Building a Nanobody Interface on Acylphosphatase

Acylphosphatase is a small enzyme, and the patch of it considered here poses a mixed chemical problem. One helix offers a large tryptophan, a tyrosine and two positively charged side chains. Beside it runs a strand of alternating character, ending in a greasy leucine at the chain's tail, and a glycine-rich loop exposes bare backbone. A binder has to cover grease, answer charge and satisfy backbone polarity all at once. The binder is a nanobody, a single antibody domain that makes contact mostly through three loops, CDR1, CDR2 and CDR3. Every structure and every effect on binding described below comes from a structure prediction model's scoring of the interface, not from an experiment.

Target, acylphosphatase: MGRKSIKARIIGSVQGVGFRWHIYTKAKNLGLRGYVRNLKDGTVEAVFSGDDDKVEKMLEHCYKGPSYALVNRVDIENVDKVSEKGFEIRL

Starting nanobody: EVKLVESGGGLVQPGGSLRLSCAASGSISVYPLMGWYRQTPGKQRDLVADIASGGDTNYGDSVKGRFTISRDNTKNTVYLQMNSLKPEDTAVYYCYGMGPLDDVYWGQGTQVTVSS

Here is the predicted structure of the unmutated complex.
């Protein structure tokens, strides 16, 4: 019954390790909308919108990260609306 | 490391068409994502289109239905077919490629000018 939209901030050694591509492929496979980008403070920001169970699976991928990433923490907040029709990497 | 060289830009009248090419000096099959951004003076670069190695495409809202991105791995080239061009499409168009470790490479840019 549930759909949700969340913004995740991924903190750790997470830039320059293929994290945006990792998130892109997983989100596309799960049918999620939103985006992922690198922030100037060295973190990765991602927004996911879709079915509750798919968003939870996506968060598992965020906590794990790609092989060279070290994820220390993922901060999550609910958001109201996602304007994207698909999932994109923002440069 | 691969070098990206854009070509195909120029002056065109409103309603016209151009085809941009981005030739890579090495294999593009190793690039998860390739695409195009554009920039007008004093503004940030905006996504035009990108295409994943698996064939999925993504388009900026202002170009959907008018532009088509494609890639030809045998020629190591990404194409942008631009139809129904408008003065608002005037910009420098930059090719980019993203490597598997999130490393991003840019071309030097090619000018597209849509003007009567």
């Amino acid at each position: 019954m549930g759909r949700k939209s969340i913004k995740a901030r991924i903190i750790g050694s997470v830039q320059g390790v293929g994290f945006r591509w990792h998130i892109y492929t997983k989100a596309k496979n799960l049918g999620l909308r939103g985006y992922v980008r690198n922030l100037k403070d060295g973190t990765v920001e991602a927004v996911f919108s879709g079915d509750d169970d798919k968003v939870e699976k996506m968060l598992e991928h965020c906590y794990k990260g790609p092989s060279y990433a070290l994820v220390n923490r993922v901060d999550i907040e609910n958001v109201d609306k996602v304007s994207e029709k698909g999932f994109e990497i923002r440069l | 490391e691969v070098k990206l060289v854009e070509s195909g830009g120029g002056l065109v009248q409103p309603g016209g068409s151009l085809r941009l090419s981005c030739a890579a000096s090495g294999s593009i099959s190793v690039y998860p994502l390739m695409g195009w951004y554009r920039q007008t003076p004093g503004k940030q670069r905006d996504l035009v289109a990108d295409i994943a190695s698996g064939g999925d495409t993504n388009y900026g809202d202002s170009v959907k239905g008018r532009f088509t991105i494609s890639r030809d791995n045998t020629k190591n080239t990404v194409y942008l077919q631009m139809n129904s061009l408008k003065p608002e499409d005037t910009a420098v168009y930059y090719c980019y490629g993203m490597g598997p470790l999130d490393d991003v490479y840019w071309g030097q840019g090619t000018q597209v000018t849509v003007s009567s």

Residues are numbered sequentially along each chain. In the starting model, the binder's Pro32 (CDR1) packs against the target's Trp21, and Leu33 beside it against Ile89. Asp56 (CDR2) lies against Lys28. From CDR3, Met98 reaches Ile89, and Asp102 forms a salt bridge with Arg20. Tyr96 and Val104, also in CDR3, gather around the target's Leu91 with the framework residues Tyr37 and Trp106.

The first mutant combines S53Y + Y96L + P100R. In the parent sequence, Ser53 (CDR2) has no steady contact, Tyr96 packs on Leu91, and Pro100 (CDR3) only grazes Gly18. Carrying S53Y + Y96L + P100R, the binder is predicted to bind far better than the parent sequence. The pose shifts: Tyr53 and Arg100 both now lie against Trp21, joined by the binder's Val30, while Leu96 keeps hold of Leu91. Val104 and Trp106 let go of Leu91. The added bulk around a large aromatic residue probably helps, though the three replacements can't be ranked separately. All three are carried forward.

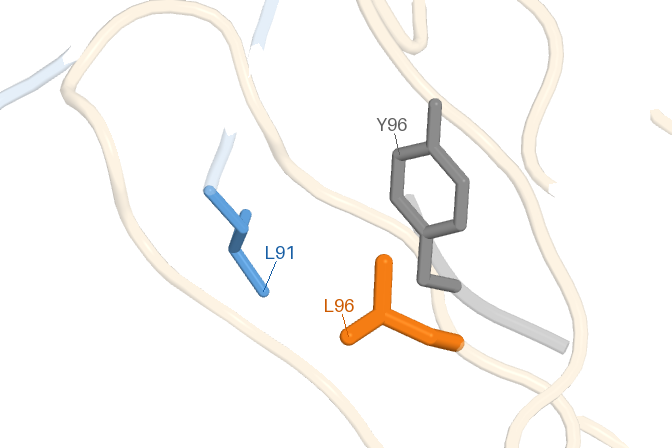
Close-up of Y96L beside the target's Leu91, with the old side chain in gray, the new one in orange and the target in blue. Each close-up shows one of several predicted models, with close polar atoms joined by dashes; some don't hold up in repeat predictions, and the text doesn't count them.

Next comes L33I + L96F. Leu33 (CDR1) packs on Ile89 and Leu91, and Leu96 on Leu91. Now, when it comes to L33I + L96F, binding to the target is predicted to get far worse. The model settles on no trustworthy pose, so there are no new contacts to read. Phenylalanine is bulkier than leucine and may not fit at position 96, but L33I could equally be at fault. The parent sequence is unchanged.

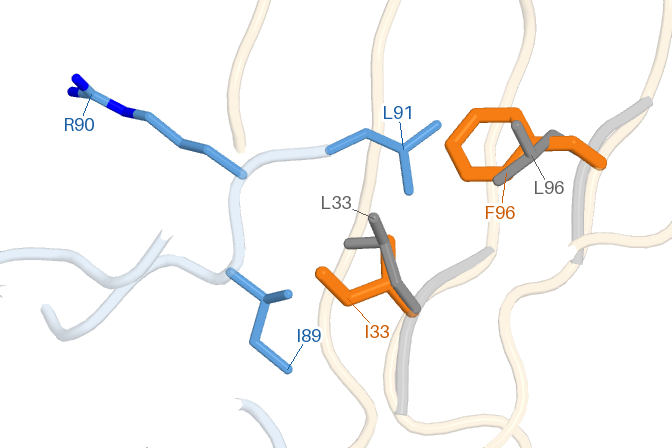
L33I and L96F laid onto the earlier design's pose, near Ile89, Arg90 and Leu91 of the target.

Another mutant joins S29T + L96Y. Ser29 (CDR1) has no steady contact, and Leu96 packs on Leu91. What is modeled in this case is S29T + L96Y, and it appears to impair predicted binding to the target severely. Tyr96 still touches Leu91, and Trp106 returns to it, but Met98 loses Arg20 and Asp102 loses a hydrogen bond to the target's Asn38. A larger, more polar side chain at 96 may disturb its CDR3 neighbors. Neither replacement is kept.

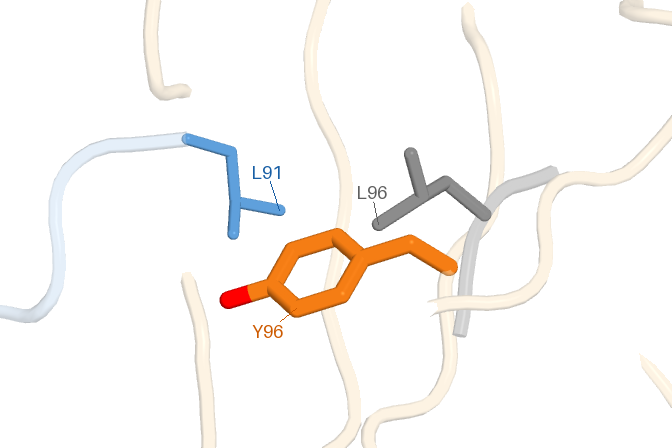
Close-up of L96Y beside the target's Leu91.

S29T appears again, this time with D50E. Asp50 (CDR2) has only a fleeting contact with Ile89. Carrying S29T + D50E, the binder is predicted to bind better than the parent sequence. The side chain of Glu50 now hydrogen-bonds to the backbone of Leu91, while Thr29 still touches nothing steadily. Ala52 gains Ile89, and Asn58 moves from Glu88 to Arg90, though Met98 gives up Ile89 and Leu91. Glutamate keeps aspartate's charge and adds length, which probably helps it reach the strand. Both replacements join the parent sequence.

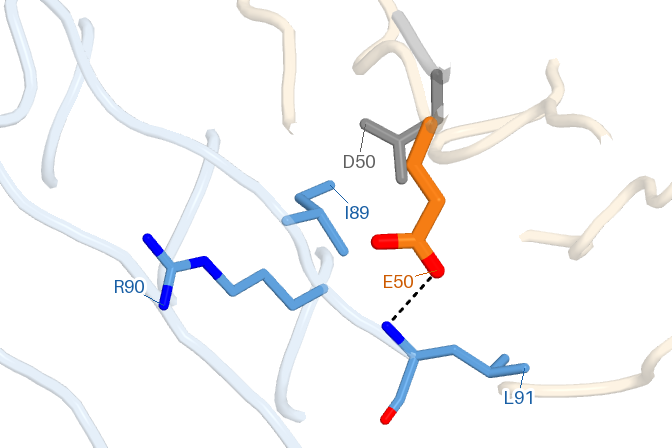
Close-up of D50E near Ile89, Arg90 and Leu91 of the target.

In P32A + G54L, Pro32 packs on Trp21, and Gly54 (CDR2) hydrogen-bonds to Tyr24 through its own backbone. Now, when it comes to P32A + G54L, binding to the target is predicted to get better. Ala32 stays on Trp21. Leu54 keeps the backbone hydrogen bond and adds a side chain that packs on Tyr24 and Lys28. That extra greasy cover is a likely contributor, though P32A came with it. Both are carried forward.

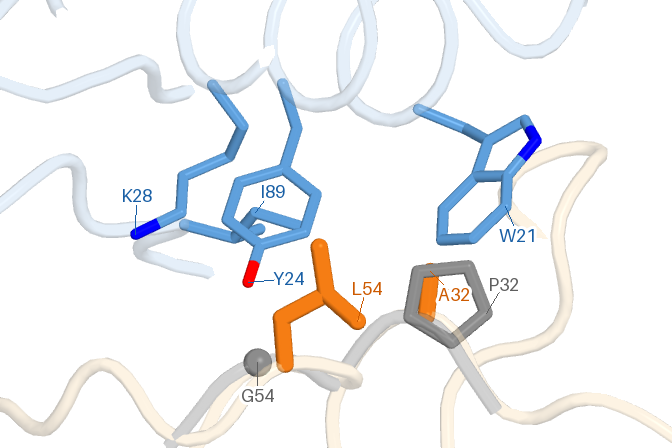
Close-up of P32A and G54L, with Trp21, Tyr24, Lys28 and Ile89 of the target.

The mutant E50F + M98Y + D102Y alters three contact residues. Glu50 hydrogen-bonds to Leu91's backbone and Met98 packs on Arg20. Asp102 hydrogen-bonds to the backbone of Gly16, Val17 and Gly18 and forms a salt bridge with Arg20. What is modeled in this case is E50F + M98Y + D102Y, and it appears to impair predicted binding to the target severely. No dependable pose emerges. Tyrosine at 102 lacks the negative charge that answers Arg20, one plausible cause among three. The parent sequence stands.

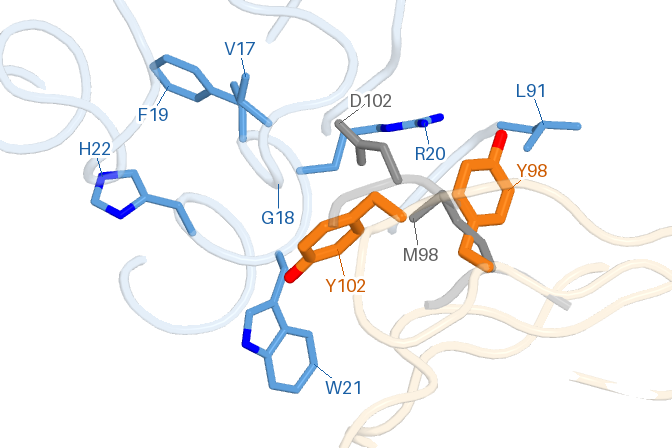
M98Y and D102Y laid onto the earlier design's pose, near Gly18, Arg20, Trp21 and Leu91 of the target.

In E50Y + V104W, Glu50 has the same hydrogen bond to Leu91's backbone, and Val104 merely brushes Leu91. Carrying E50Y + V104W, the binder is predicted to bind far worse than the parent sequence. Yet Tyr50 hydrogen-bonds to the backbone of both Ile89 and Leu91, and Trp104 packs on Leu91. The losses lie elsewhere: Val30 leaves Trp21, Tyr37 leaves Leu91 and Ala52 leaves Ile89. Two large aromatics may push the neighboring contacts apart. Neither is retained.

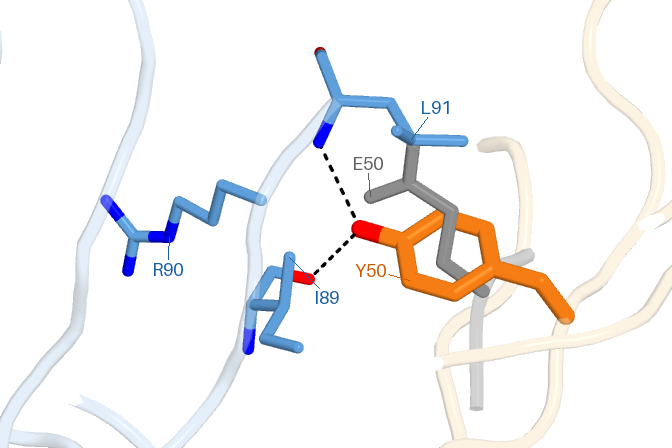
Close-up of E50Y near Ile89, Arg90 and Leu91 of the target.

V30I + A32F + R100M changes three residues that all pack on Trp21. Now, when it comes to V30I + A32F + R100M, binding to the target is predicted to get far worse, and the model offers no reliable pose. Phenylalanine is much bulkier than alanine and may crowd Trp21, but the trio can't be untangled. The parent sequence remains.

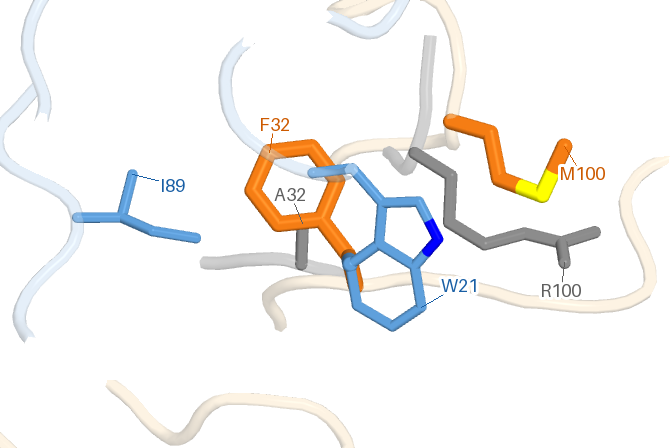
Close-up of A32F and R100M, with Trp21 and Ile89 of the target.

L54F + L96I touches two greasy positions: Leu54 on Tyr24 and Lys28, and Leu96 on Leu91. What is modeled in this case is L54F + L96I, and it appears to leave predicted binding to the target about the same. Both new side chains keep the old contacts, including residue 54's backbone hydrogen bond to Tyr24. Each replacement swaps one nonpolar side chain for another, which probably explains the tolerance. Without a gain, the parent sequence is kept.

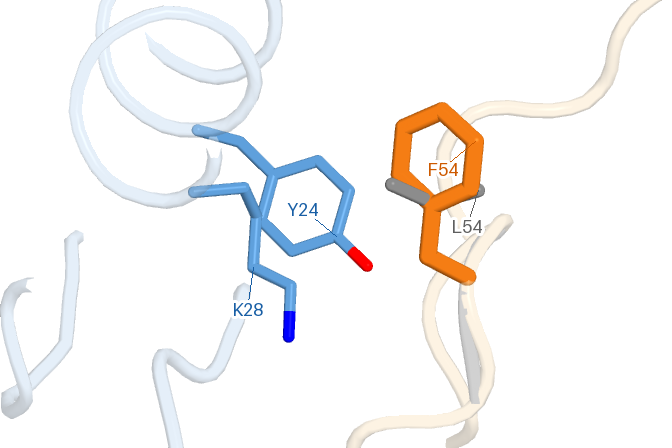
Close-up of L54F beside Tyr24 and Lys28 of the target.

In Y53S + L54G + L96Y, Tyr53 packs on Trp21, Leu54 on Tyr24 and Lys28, and Leu96 on Leu91. Carrying Y53S + L54G + L96Y, the binder is predicted to bind far worse than the parent sequence, with no pose worth interpreting. Serine and glycine strip away most of the side-chain cover over the helix, a likely part of the loss. None of the three is adopted.

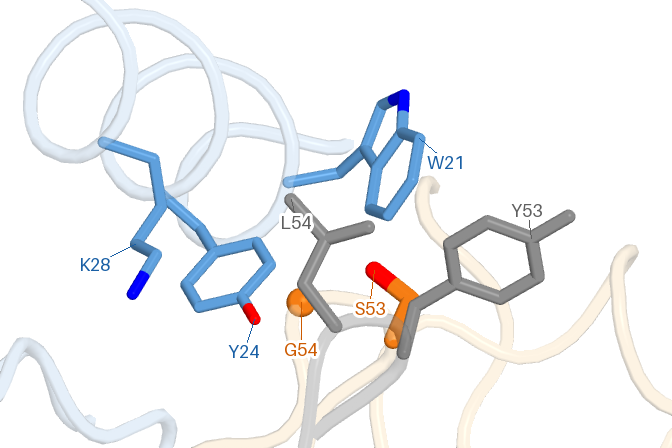
Y53S and L54G laid onto the earlier design's pose, near Trp21, Tyr24 and Lys28 of the target.

L33Y + Y53P + V104L follows. Leu33 packs on Ile89 and Leu91, Tyr53 packs on Trp21, and Val104 hardly meets Leu91. Now, when it comes to L33Y + Y53P + V104L, binding to the target is predicted to get far worse. Again the pose can't be trusted. Proline has no aromatic ring to set against Trp21, which may matter, but L33Y is just as open to suspicion. The parent sequence doesn't change.

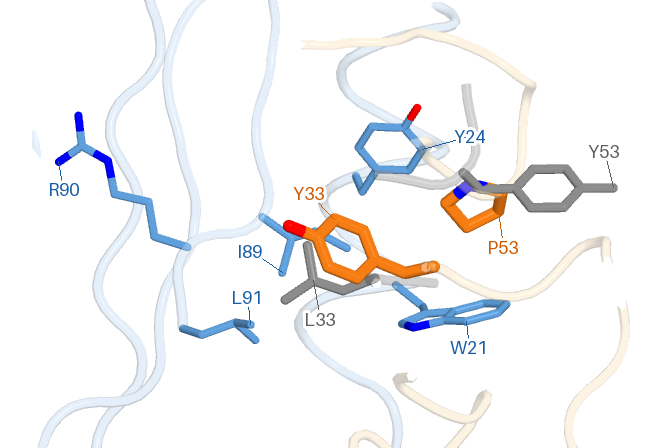
Close-up of L33Y and Y53P, near Trp21, Tyr24, Ile89 and Leu91 of the target.

The mutant L33E + L54I + L96F replaces three leucines: Leu33 on Ile89 and Leu91, Leu54 on Tyr24 and Lys28, and Leu96 on Leu91. What is modeled in this case is L33E + L54I + L96F, and it appears to impair predicted binding to the target severely, leaving no clear pose. Glutamate at 33 would set a charge against greasy Ile89 and Leu91, a probable penalty. All three are dropped.

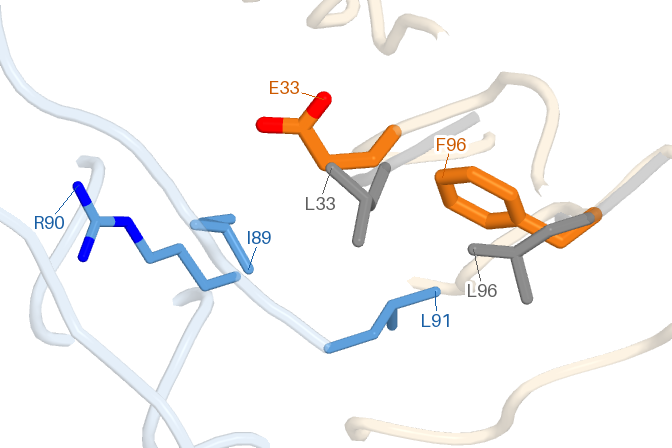
Close-up of L33E and L96F, near Ile89, Arg90 and Leu91 of the target.

In L54Y + L101I, Leu54 covers Tyr24 and Lys28, while Leu101 (CDR3) lightly grazes Gly16, Val17 and Gly18. Carrying L54Y + L101I, the binder is predicted to bind about as well as the parent sequence. Tyr54 keeps the contacts of Leu54, Ile101 grazes the same loop, and Asp56 now packs on Tyr24. Tyrosine is large enough to provide similar cover, which likely accounts for the draw. The parent sequence is retained.

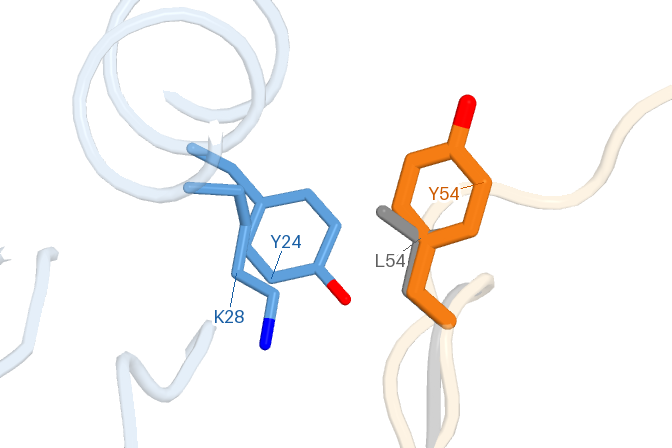
Close-up of L54Y beside Tyr24 and Lys28 of the target.

L96R + D102W replaces Leu96, which packs on Leu91, and Asp102, with its loop hydrogen bonds and its salt bridge to Arg20. Now, when it comes to L96R + D102W, binding to the target is predicted to get far worse, and no firm pose appears. Tryptophan, like tyrosine before it, can't supply the negative charge that pairs with Arg20, though L96R may share the blame. Neither goes forward.

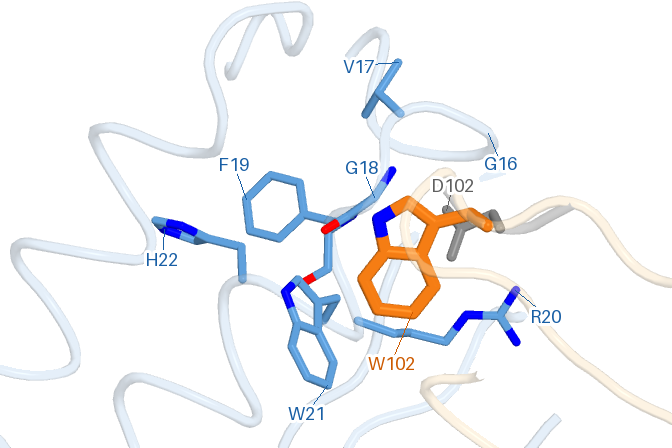
D102W laid onto the earlier design's pose, near Gly16, Val17, Gly18 and Arg20 of the target.

L54G + R100Y + L101F affects Leu54 on Tyr24 and Lys28, Arg100 on Trp21, and Leu101 at the edge of the glycine-rich loop. What is modeled in this case is L54G + R100Y + L101F, and it appears to impair predicted binding to the target severely, with the pose left unresolved. Glycine removes the side chain covering Tyr24 and Lys28, a plausible contributor. The parent sequence holds.

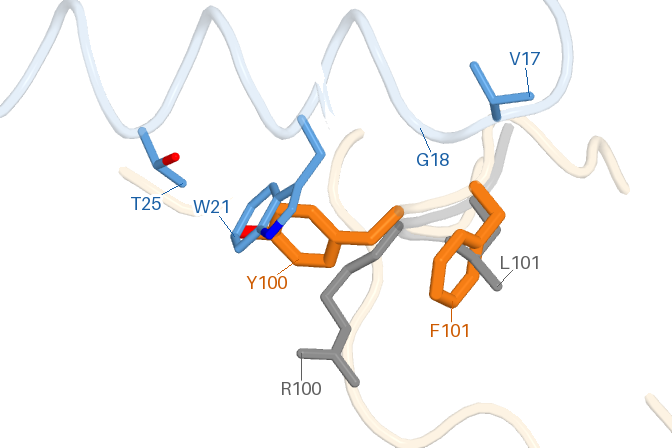
R100Y and L101F laid onto the earlier design's pose, near Val17, Gly18, Trp21 and Thr25 of the target.

In V30S + A32F + N58K, Val30 and Ala32 pack on Trp21, and Asn58 on Arg90. Carrying V30S + A32F + N58K, the binder is predicted to bind far worse than the parent sequence. There are gains: Phe32 spreads over Arg20, Trp21, Tyr24 and Ile89, and Lys58 forms a salt bridge with Glu88. But Ser30 loses Trp21, Leu33 and Ala52 lose Ile89, and Tyr37 loses Leu91. Bulky Phe32 may have displaced those neighbors. None of these replacements is kept.

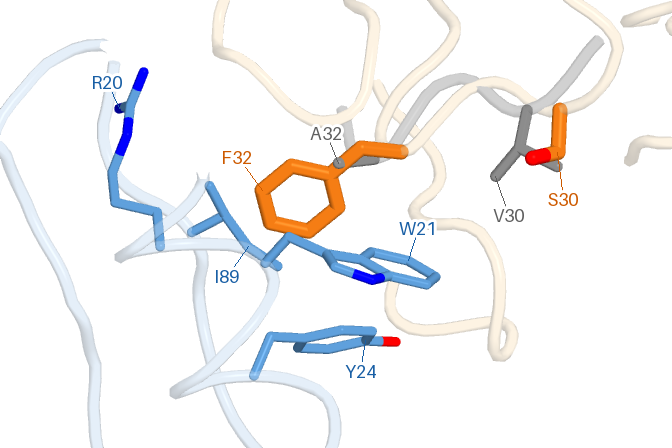
Close-up of V30S and A32F, with Arg20, Trp21, Tyr24 and Ile89 of the target.

L33Y + D56E pairs Leu33, on Ile89 and Leu91, with Asp56, whose side chain hydrogen-bonds to Tyr24 and to the backbone of Phe87 and forms a salt bridge with Lys28. Now, when it comes to L33Y + D56E, binding to the target is predicted to get far worse, without a usable pose. Glutamate keeps the charge but is longer, and may not fit so closely held a spot. L33Y could also be responsible. The parent sequence is untouched.

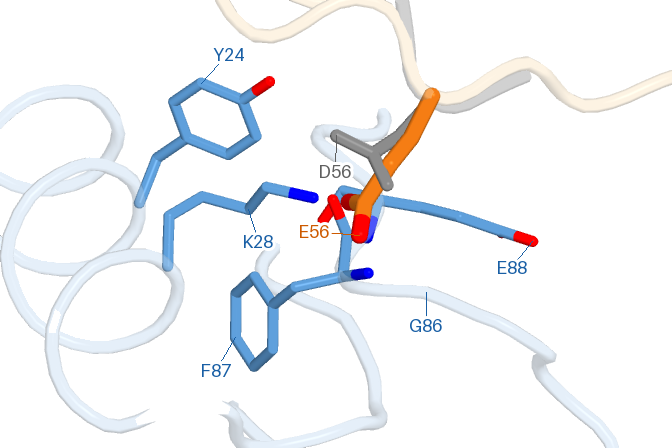
D56E laid onto the earlier design's pose, near Tyr24, Lys28 and Phe87 of the target.

With R100T + L101S, Arg100 packs on Trp21 and Leu101 skims Gly16, Val17 and Gly18. What is modeled in this case is R100T + L101S, and it appears to leave predicted binding to the target about the same. Thr100 still packs on Trp21 and Ser101 still skims the loop, so arginine's charge seems unnecessary here. The parent sequence is kept.

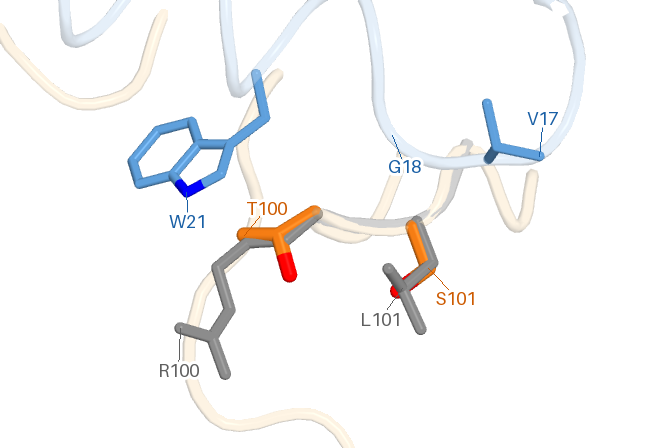
Close-up of R100T and L101S, near Val17, Gly18 and Trp21 of the target.

T29S + L96Y + G99N alters Thr29 and Gly99 (CDR3), neither in steady contact, and Leu96 on Leu91. Carrying T29S + L96Y + G99N, the binder is predicted to bind far worse than the parent sequence. Tyr96 keeps Leu91, and the only listed loss is Asn58's contact with Arg90. The contacts don't explain so large a drop. These replacements are not adopted.

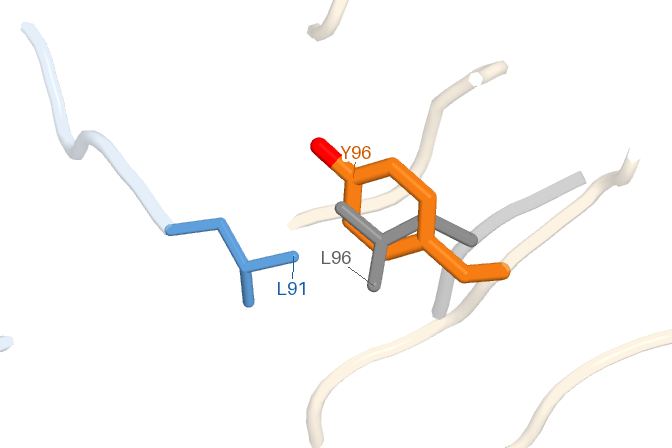
Close-up of L96Y beside the target's Leu91.

The best design overall is therefore the parent sequence that came out of P32A + G54L. It differs from the starting nanobody by S29T, P32A, D50E, S53Y, G54L, Y96L and P100R, and is predicted to bind far better.

Best design: EVKLVESGGGLVQPGGSLRLSCAASGSITVYALMGWYRQTPGKQRDLVAEIAYLGDTNYGDSVKGRFTISRDNTKNTVYLQMNSLKPEDTAVYYCLGMGRLDDVYWGQGTQVTVSS

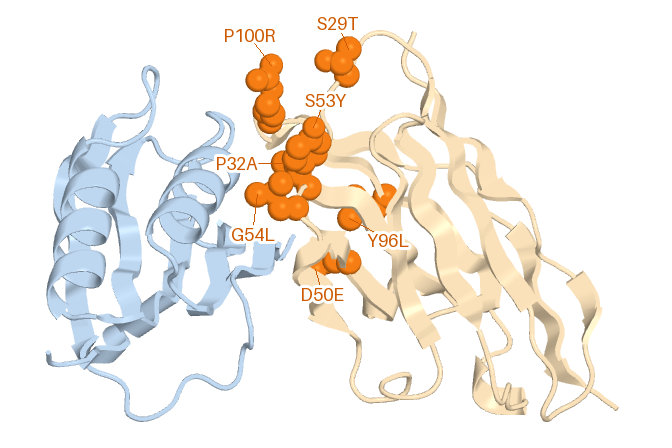
The whole complex, target in pale blue and binder in pale orange, with the side chains that differ from the start as orange spheres.

What the predictions favor on this target is grease on grease, with acids at a few chosen points. Around Trp21, they favor Tyr53 with small Ala32 and Val30 alongside; both mutants with phenylalanine at 32 do far worse, though always in company. Position 100 also touches Trp21, but threonine serves there as well as arginine. Over Tyr24 and Lys28, position 54 wants a sizeable side chain: leucine, phenylalanine and tyrosine come out alike, while glycine appears only in mutants that fare worse.

Near Leu91, position 96 favors leucine or isoleucine. Tyrosine, phenylalanine and arginine there all coincide with large predicted losses, never in isolation. Leu33 is best left alone, since every mutant that changes it fares far worse, again always with partners.

The acids have distinct jobs. Glu50 reaches the backbone of Leu91, Asp56 answers Lys28, and Asp102 pairs with Arg20 while holding the glycine-rich loop. Aromatic replacements at 50 and 102, and even a longer acid at 56, accompany large predicted losses. The things to avoid, then, are bulk at 32, charge at 33 or 96, and the loss of an acid at 50 or 102. Since most of these replacements were modeled in combination, each is a strong hint, not a settled rule.